Client: A lysine sits on a short loop between two helices of my target, an XRE family transcriptional regulator from Pseudomonadota. What does the surface around it want from an antibody Fv?

The target is: MKQMTDGKIAHITPADGNIFADLGVAADEAQQLKQQAEQEAAQLLNLKRQLMNEIAGWIDEHHLKQAEVARRLHISRPRVSDVVNQKTSKFTLDALVLMLARLGKPVTLQVG

The starting design is: VH: QVQLQESGPGLVKPSETLSLTCTVSGFSGTITWDHWVRQAPGKGLEWLGVIVDGDDPNYNTPFTSRLTISVDTSKNQFSLKLSSVTAADTAVYYCARKGVTTDPHWGQGTLVTVSS VL: EIVLTQSPDFQSVTPKEKVTITCRASQSVYNGSHWYQQKPDQSPKLLIKHASLLVSGIPSRFSGSGSGTDFTLTINSLEAEDAATYYCQQPSSKIHTFGQGTKLEIK

In silico complex, binder last:
Amino acid sequence: MKQMTDGKIAHITPADGNIFADLGVAADEAQQLKQQAEQEAAQLLNLKRQLMNEIAGWIDEHHLKQAEVARRLHISRPRVSDVVNQKTSKFTLDALVLMLARLGKPVTLQVG
Amino acid sequence: QVQLQESGPGLVKPSETLSLTCTVSGFSGTITWDHWVRQAPGKGLEWLGVIVDGDDPNYNTPFTSRLTISVDTSKNQFSLKLSSVTAADTAVYYCARKGVTTDPHWGQGTLVTVSS
Amino acid sequence: EIVLTQSPDFQSVTPKEKVTITCRASQSVYNGSHWYQQKPDQSPKLLIKHASLLVSGIPSRFSGSGSGTDFTLTINSLEAEDAATYYCQQPSSKIHTFGQGTKLEIK
């Protein structure tokens, strides 16, 4: 059935006014979209955590103090703490990849 | 292997300063996150603050004017000072240390009572 | 300041049953809530970090899930030794906070 979008909404309410069925369908769709978004965010967070763990492992292996790490990575001391404590929202993947390159640990990608 | 032990007076008078020391043994690492957490009798956990790598403290908002966390690396110790205490500061006090790649290790806790 | 509110405050449960504890944050906890277990007269023990990562040595009946503002700790098939108080903790801001706790008792 050709449907008029109510401005910014693509969802269509049937003419017979079955509000409970429409709400149930809309709720199902909203839940699926929420779950998909959560899965995508989790994948990104997992990638960031993996890179951050590599940086943390390098710090631990080389027995470096926070100021020394900051100098090697060209970041501030609070940023070193953010990496080690998994503050994923504070970093892009680009930044983490670059930090690893500065440590001599280039990142390669495998896309499954 | 890593062990933390809180020590200090178990009884402190109102308006005085509560002072505790956490002694760490068996830790092998460089950057440390040294935390203090307390628990009033029958209540939940309350995070007090952290000091990072011996010189970067962050304190929970209600404690910013009364709390000092410091480190003595030569003795493998970090300390808590809480000034102007009242009965509301009666609690079990825990120290905890996180390393770069390790999860936090906790002390066993020590009860401090604020009473005349 | 991120306030964490747990539910329920207390639950009496039968062994072998599934237990669910929720934690709601006043603001998004981007890198996920931690979960601690505390038995009487013991220090807190970290169970789950970053919402869903099980700590080494913790039994697999414990699991965590959630993101944003809503987090859940699940115990699949409760055992008697799981009687304890459980706390969520947010690690995202400079100032860490704990939930108020959920006490589990065995019926």

Consultant: Structures and binding changes alike come from a model's assessment of each variant, not from measurement. I label binder residues heavy or light, numbered sequentially along each chain; all others are the target's. Each replacement is made on the best design so far, the incumbent.

Client: Heavy Ile31, in CDR-H1, rests against target Lys65 and Gln66. Would heavy I31F make a stronger or weaker binder?

Consultant: Neither; predicted binding is comparable. The ring keeps Gln66 and trades Lys65 for Val80, apparently an even exchange. Isoleucine stays.

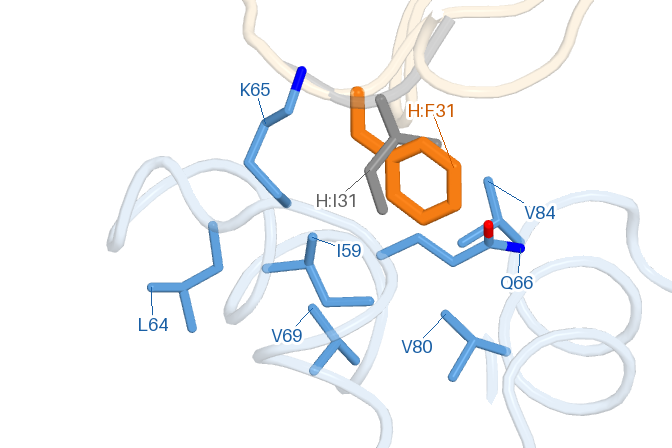
Heavy I31F, with the old side chain gray, the new one orange, and target residues including Lys65, Gln66 and Val80 blue. The close-ups each come from a single predicted structure, whose polar contacts are dashed; the discussion ignores those that don't recur across predictions.

Client: Light Leu53, in CDR-L2, grazes target Arg49. How does light L53G compare with the incumbent?

Consultant: It is predicted to bind about as well. Glycine makes no lasting contact, while light Asn31 gains a hydrogen bond to the backbone of target Asn85. The leucine seems to contribute little, but it remains.

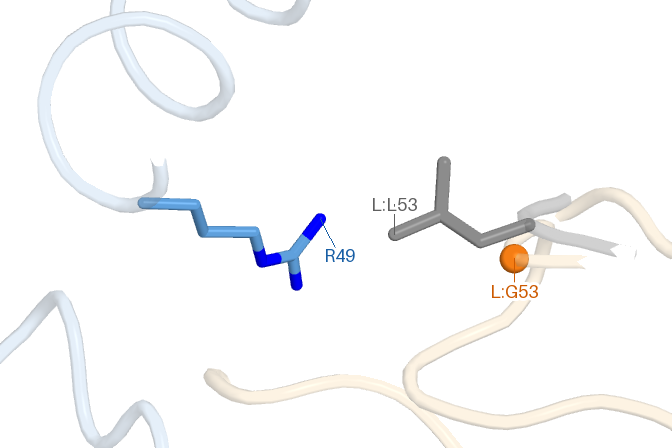
Light L53G beside target Arg49.

Client: Light Asn31, in CDR-L1, hydrogen-bonds through its backbone to target Arg49, and also bonds to the backbone of Gln86. What does light N31E do to affinity?

Consultant: It raises predicted affinity and is carried forward. The glutamate gives up those bonds and lies against target Lys87, the loop lysine. No salt bridge appears, but a negative charge probably suits the neighborhood of Lys87 and Arg49.

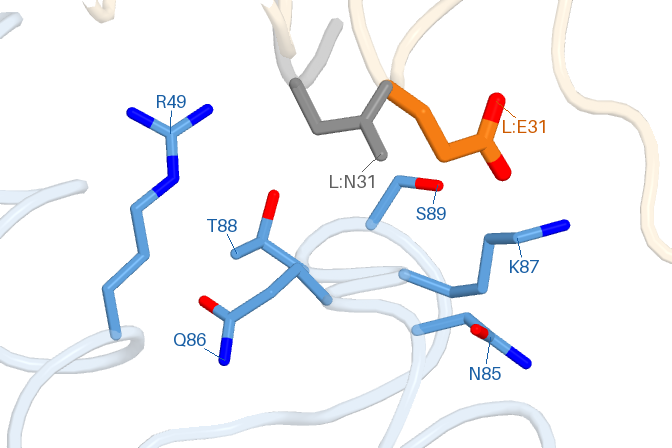
Light N31E with target Arg49, Gln86 and Lys87.

Client: Heavy Asp53, in CDR-H2, forms a salt bridge with target Lys65, touches Gln66 and hydrogen-bonds to its backbone. Is heavy D53T stronger or weaker?

Consultant: Far weaker in the prediction, so aspartate stays. The model cannot place this variant reliably, leaving no new contacts to describe. Threonine is neutral and branches close to the backbone, so losing the charge pairing is a plausible cause.

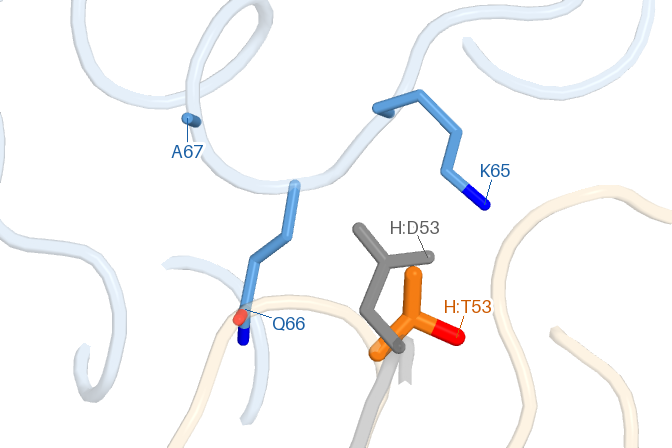
Heavy D53T laid onto the incumbent's pose, near target Lys65 and Gln66.

Client: Next door, heavy Val52 only brushes target Gln66 and Arg77. How does the heavy V52Q variant bind?

Consultant: Much as the incumbent does, by the model's estimate. Glutamine hydrogen-bonds to target Gln66 and Ser81, and the backbone of light Glu31 bonds to Arg49. However, heavy Asp53 loses its hold on Gln66, so gains and losses may cancel. Valine is kept.

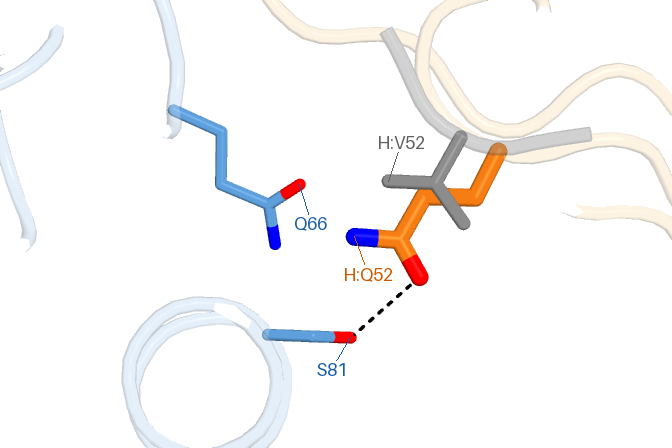
Heavy V52Q with target Gln66 and Ser81.

Client: Heavy Asp56, also in CDR-H2, has marginal contact with target Arg77. What happens to affinity with heavy D56W?

Consultant: Computed affinity hardly moves, and the incumbent stands. Tryptophan settles against target Pro78 and Ser81, but covering more surface at this edge seems to bring no net benefit.

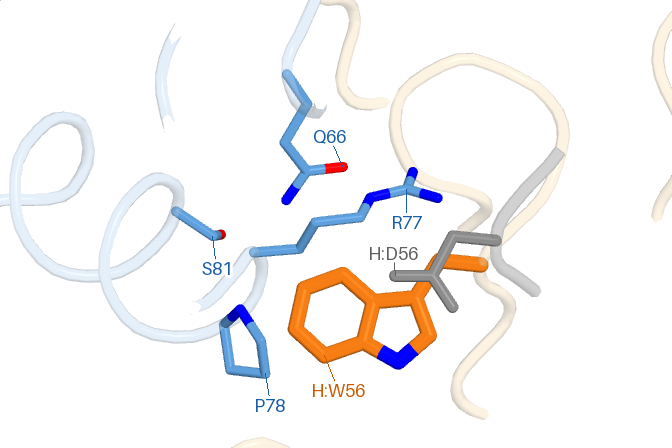
Heavy D56W near target Arg77, Pro78 and Ser81.

Client: Heavy Thr30, in CDR-H1, touches target His63, hydrogen-bonds to the Leu64 backbone, and bonds through its own backbone to Lys65. Would you call heavy T30S stronger or weaker?

Consultant: Neither, as modelled. Serine lacks the Lys65 bond but touches His63 and Leu64 and keeps the Leu64 bond. The hydroxyl common to both side chains probably does the same job. Threonine remains.

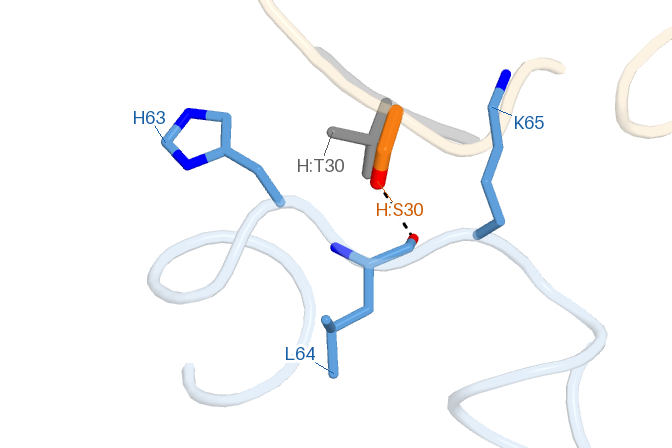
Heavy T30S beside target His63, Leu64 and Lys65.

Client: Heavy Asp55, in CDR-H2, makes a salt bridge with target Arg77. How does heavy L55 fare against the incumbent, that is, the replacement heavy D55L?

Consultant: It is predicted to bind far more weakly and is dropped. No dependable pose emerges, so the reason is an inference: leucine has roughly aspartate's shape but offers the arginine neither a charge nor a hydrogen bond.

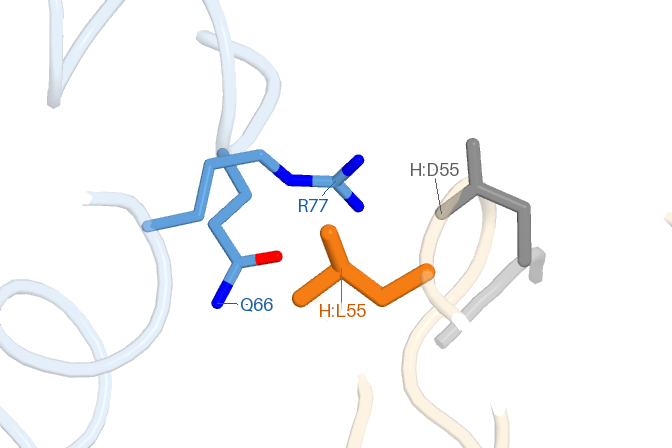
Heavy D55L laid onto the incumbent's pose, near target Gln66 and Arg77.

Client: Light Gly32, in CDR-L1, has no consistent contact with the target. What does light G32D do to affinity?

Consultant: It raises predicted affinity greatly, giving a new incumbent. The aspartate forms a salt bridge with target Lys87. Light Glu31 leaves that lysine to touch Leu45 and hydrogen-bond to Thr88, and the backbone of light His50 bonds to Arg49, though heavy Asp53 loses its Gln66 contacts. The likely benefit is that an unused position now pairs with the lysine, freeing its neighbor to reach elsewhere.

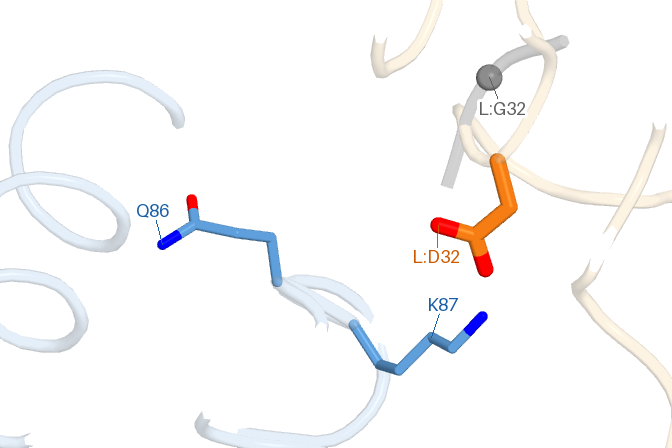
Light G32D with target Gln86 and Lys87.

Client: Heavy Trp33, in CDR-H1, lies on a target helix at Ser81 and Val84. Is heavy W33F a stronger or weaker binder?

Consultant: Stronger, the model predicts, and it is kept. Phenylalanine holds both contacts and adds Asn85, while heavy Thr30 comes to rest against target Leu64. The smaller ring may fit the helix more comfortably while still covering the nonpolar valine.

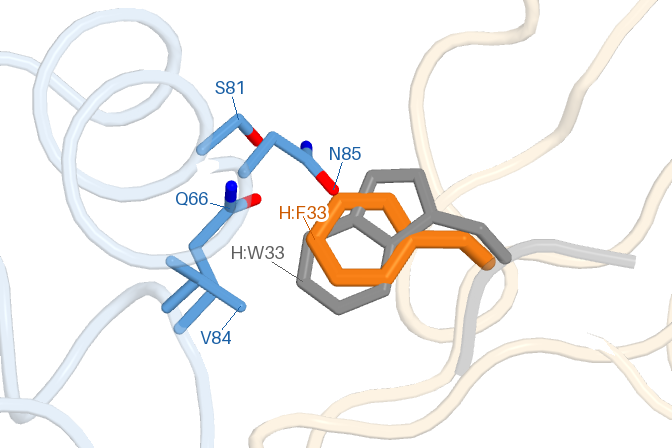
Heavy W33F against target Ser81, Val84 and Asn85.

Client: Light Ser92, in CDR-L3, skims target Lys87 and Lys90. How does light S92G compare?

Consultant: Its expected binding is about the same, so serine stays. Glycine still skims Lys87. Light Asp32, which in the incumbent now only leans on that lysine, recovers its salt bridge, and light Ser93 hydrogen-bonds to target Asp82. The contacts don't explain why these additions bring no gain.

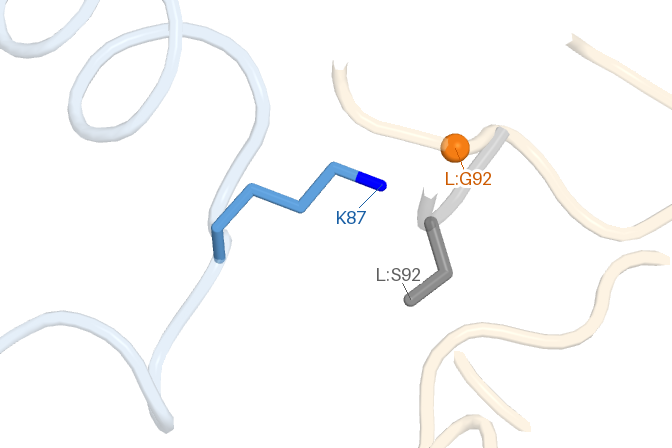
Light S92G near target Lys87.

Client: Heavy Phe33 now covers target Ser81, Val84 and Asn85. What does heavy F33Q do to affinity?

Consultant: It reduces predicted affinity, so phenylalanine remains. Glutamine hydrogen-bonds to Asn85 but gives up the ring's packing. Heavy Lys98 loses its own bond to Asn85 and light Asp32 slips off Lys87, although the backbone of light Ser92 gains a bond to that lysine. Taken with tryptophan, this suggests the position prefers a compact, nonpolar ring.

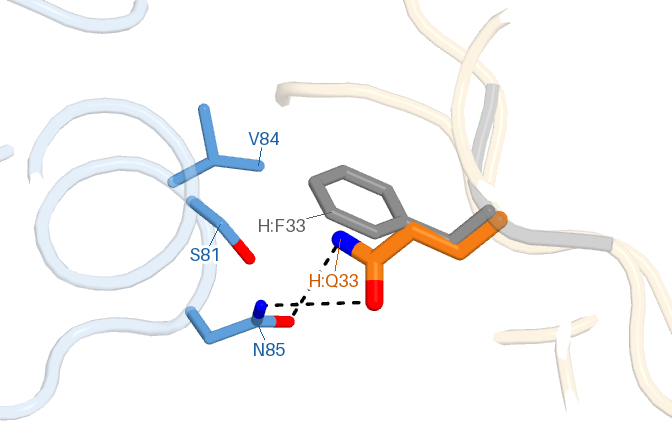
Heavy F33Q with target Ser81, Val84 and Asn85.

Client: Light Pro91, in CDR-L3, hydrogen-bonds through its backbone to target Lys87. Would light P91D be stronger or weaker?

Consultant: Stronger in the prediction, and it becomes the incumbent. Aspartate preserves the backbone bond and adds a salt bridge to the same lysine. With light Asp32 also alongside, Lys87 meets acidic groups from two loops, which probably accounts for the gain.

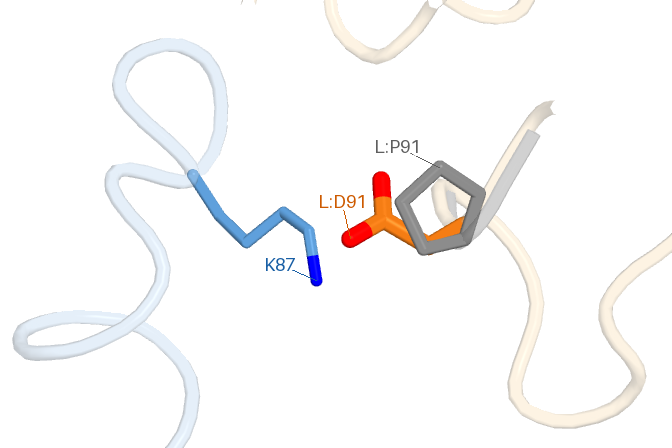
Light P91D beside target Lys87.

Client: Light Asp32 currently rests against target Lys87. How does the light D32R variant bind by comparison?

Consultant: More weakly, as modelled, and it is set aside. Arginine still touches Lys87 and hydrogen-bonds to the backbones of Asn85 and Gln86. Other contacts appear, including light Glu31 with target Ser89, but heavy Thr30 and heavy Lys98 lose hydrogen bonds and heavy Phe33 leaves Ser81. A long, positive side chain beside the lysine probably costs more than the new bonds return.

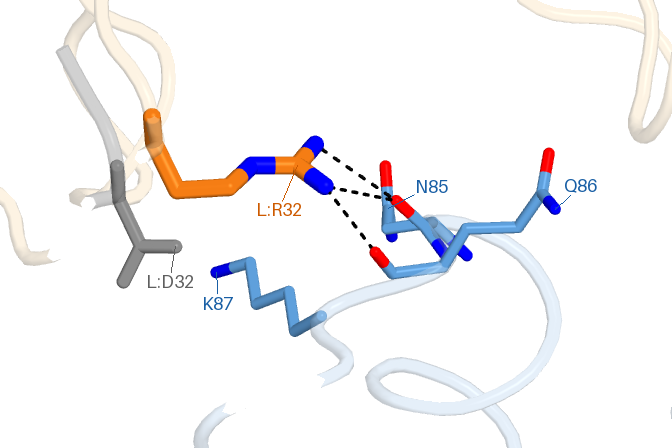
Light D32R with target Asn85, Gln86 and Lys87.

Client: In this incumbent, heavy Thr30 touches target His63 and Leu64 and bonds to the Leu64 backbone. What does heavy T30S do to affinity here?

Consultant: It leaves computed affinity about where it is, and threonine stays. Serine reproduces those contacts, while heavy Ile31 picks up target Ile59 and light Glu31 loses Leu45. In both settings, threonine's methyl group appears dispensable.

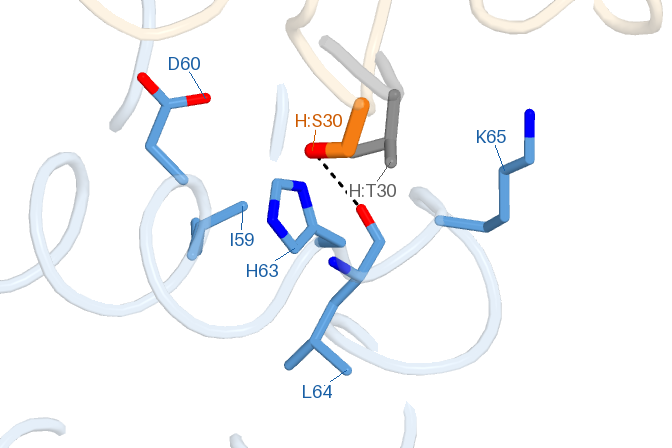
Heavy T30S near target Ile59, His63 and Leu64.

Client: Light Asp32 still lies against target Lys87. Would light D32Y give a stronger or weaker binder?

Consultant: A weaker one, the model predicts, so aspartate is retained. Tyrosine touches Lys87 and hydrogen-bonds to the backbones of Thr88 and Ser89, while light His50 loses its bond to Arg49. Glycine, arginine and tyrosine all trail aspartate here, suggesting that a small, negative side chain matters more than extra hydrogen bonds.

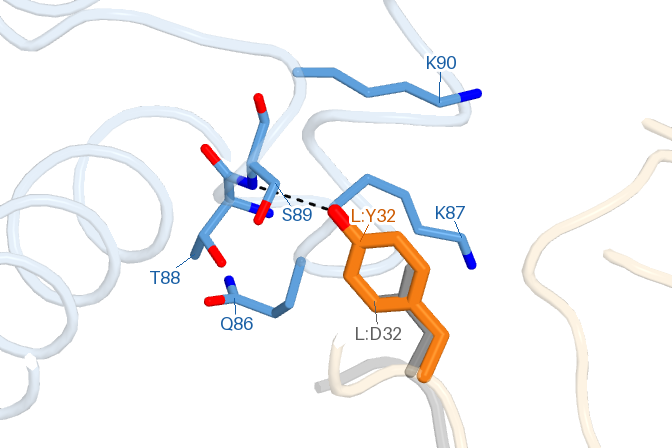
Light D32Y with target Lys87, Thr88 and Ser89.

Client: Which design comes out best overall?

Consultant: The one with heavy W33F and light N31E+G32D+P91D. It is predicted to bind far better than the start, with a confidently modelled interface.

Its sequence is: VH: QVQLQESGPGLVKPSETLSLTCTVSGFSGTITFDHWVRQAPGKGLEWLGVIVDGDDPNYNTPFTSRLTISVDTSKNQFSLKLSSVTAADTAVYYCARKGVTTDPHWGQGTLVTVSS VL: EIVLTQSPDFQSVTPKEKVTITCRASQSVYEDSHWYQQKPDQSPKLLIKHASLLVSGIPSRFSGSGSGTDFTLTINSLEAEDAATYYCQQDSSKIHTFGQGTKLEIK

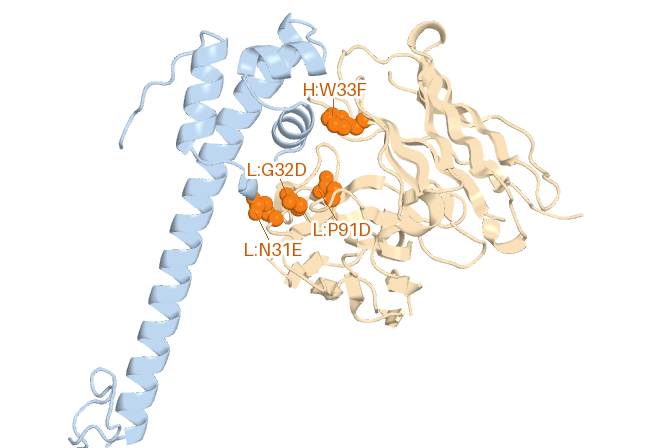
The whole final complex, target pale blue and binder pale orange, with the side chains of heavy W33F and light N31E+G32D+P91D as orange spheres.

Client: So what does this target want from a binder?

Consultant: The predictions favor acidic side chains around target Lys87: aspartates at light 32 and light 91 to meet the lysine, and glutamate at light 31 to reach Leu45 and Thr88. They favor a compact aromatic ring at heavy 33, over target Ser81, Val84 and Asn85, and accept either threonine or serine at heavy 30 for the bond to the Leu64 backbone.

Heavy Val100 and heavy Thr101 cover the target helix around Ala56, heavy Lys98 bonds to Asn85, light Tyr30 touches Ser89, and light His50 meets Arg49 and Gln86. No variant tests those positions, so their preferences remain open.

The predictions argue against removing the aspartates at heavy 53 and heavy 55, even though their earlier salt bridges to target Lys65 and Arg77 are not among the final model's contacts. They also disfavor a bulky or positive residue at light 32 and a flexible polar one at heavy 33. Extra bulk at heavy 31 or heavy 56 brings no expected gain. On this surface, matching charge and fit appears to count for more than adding contacts.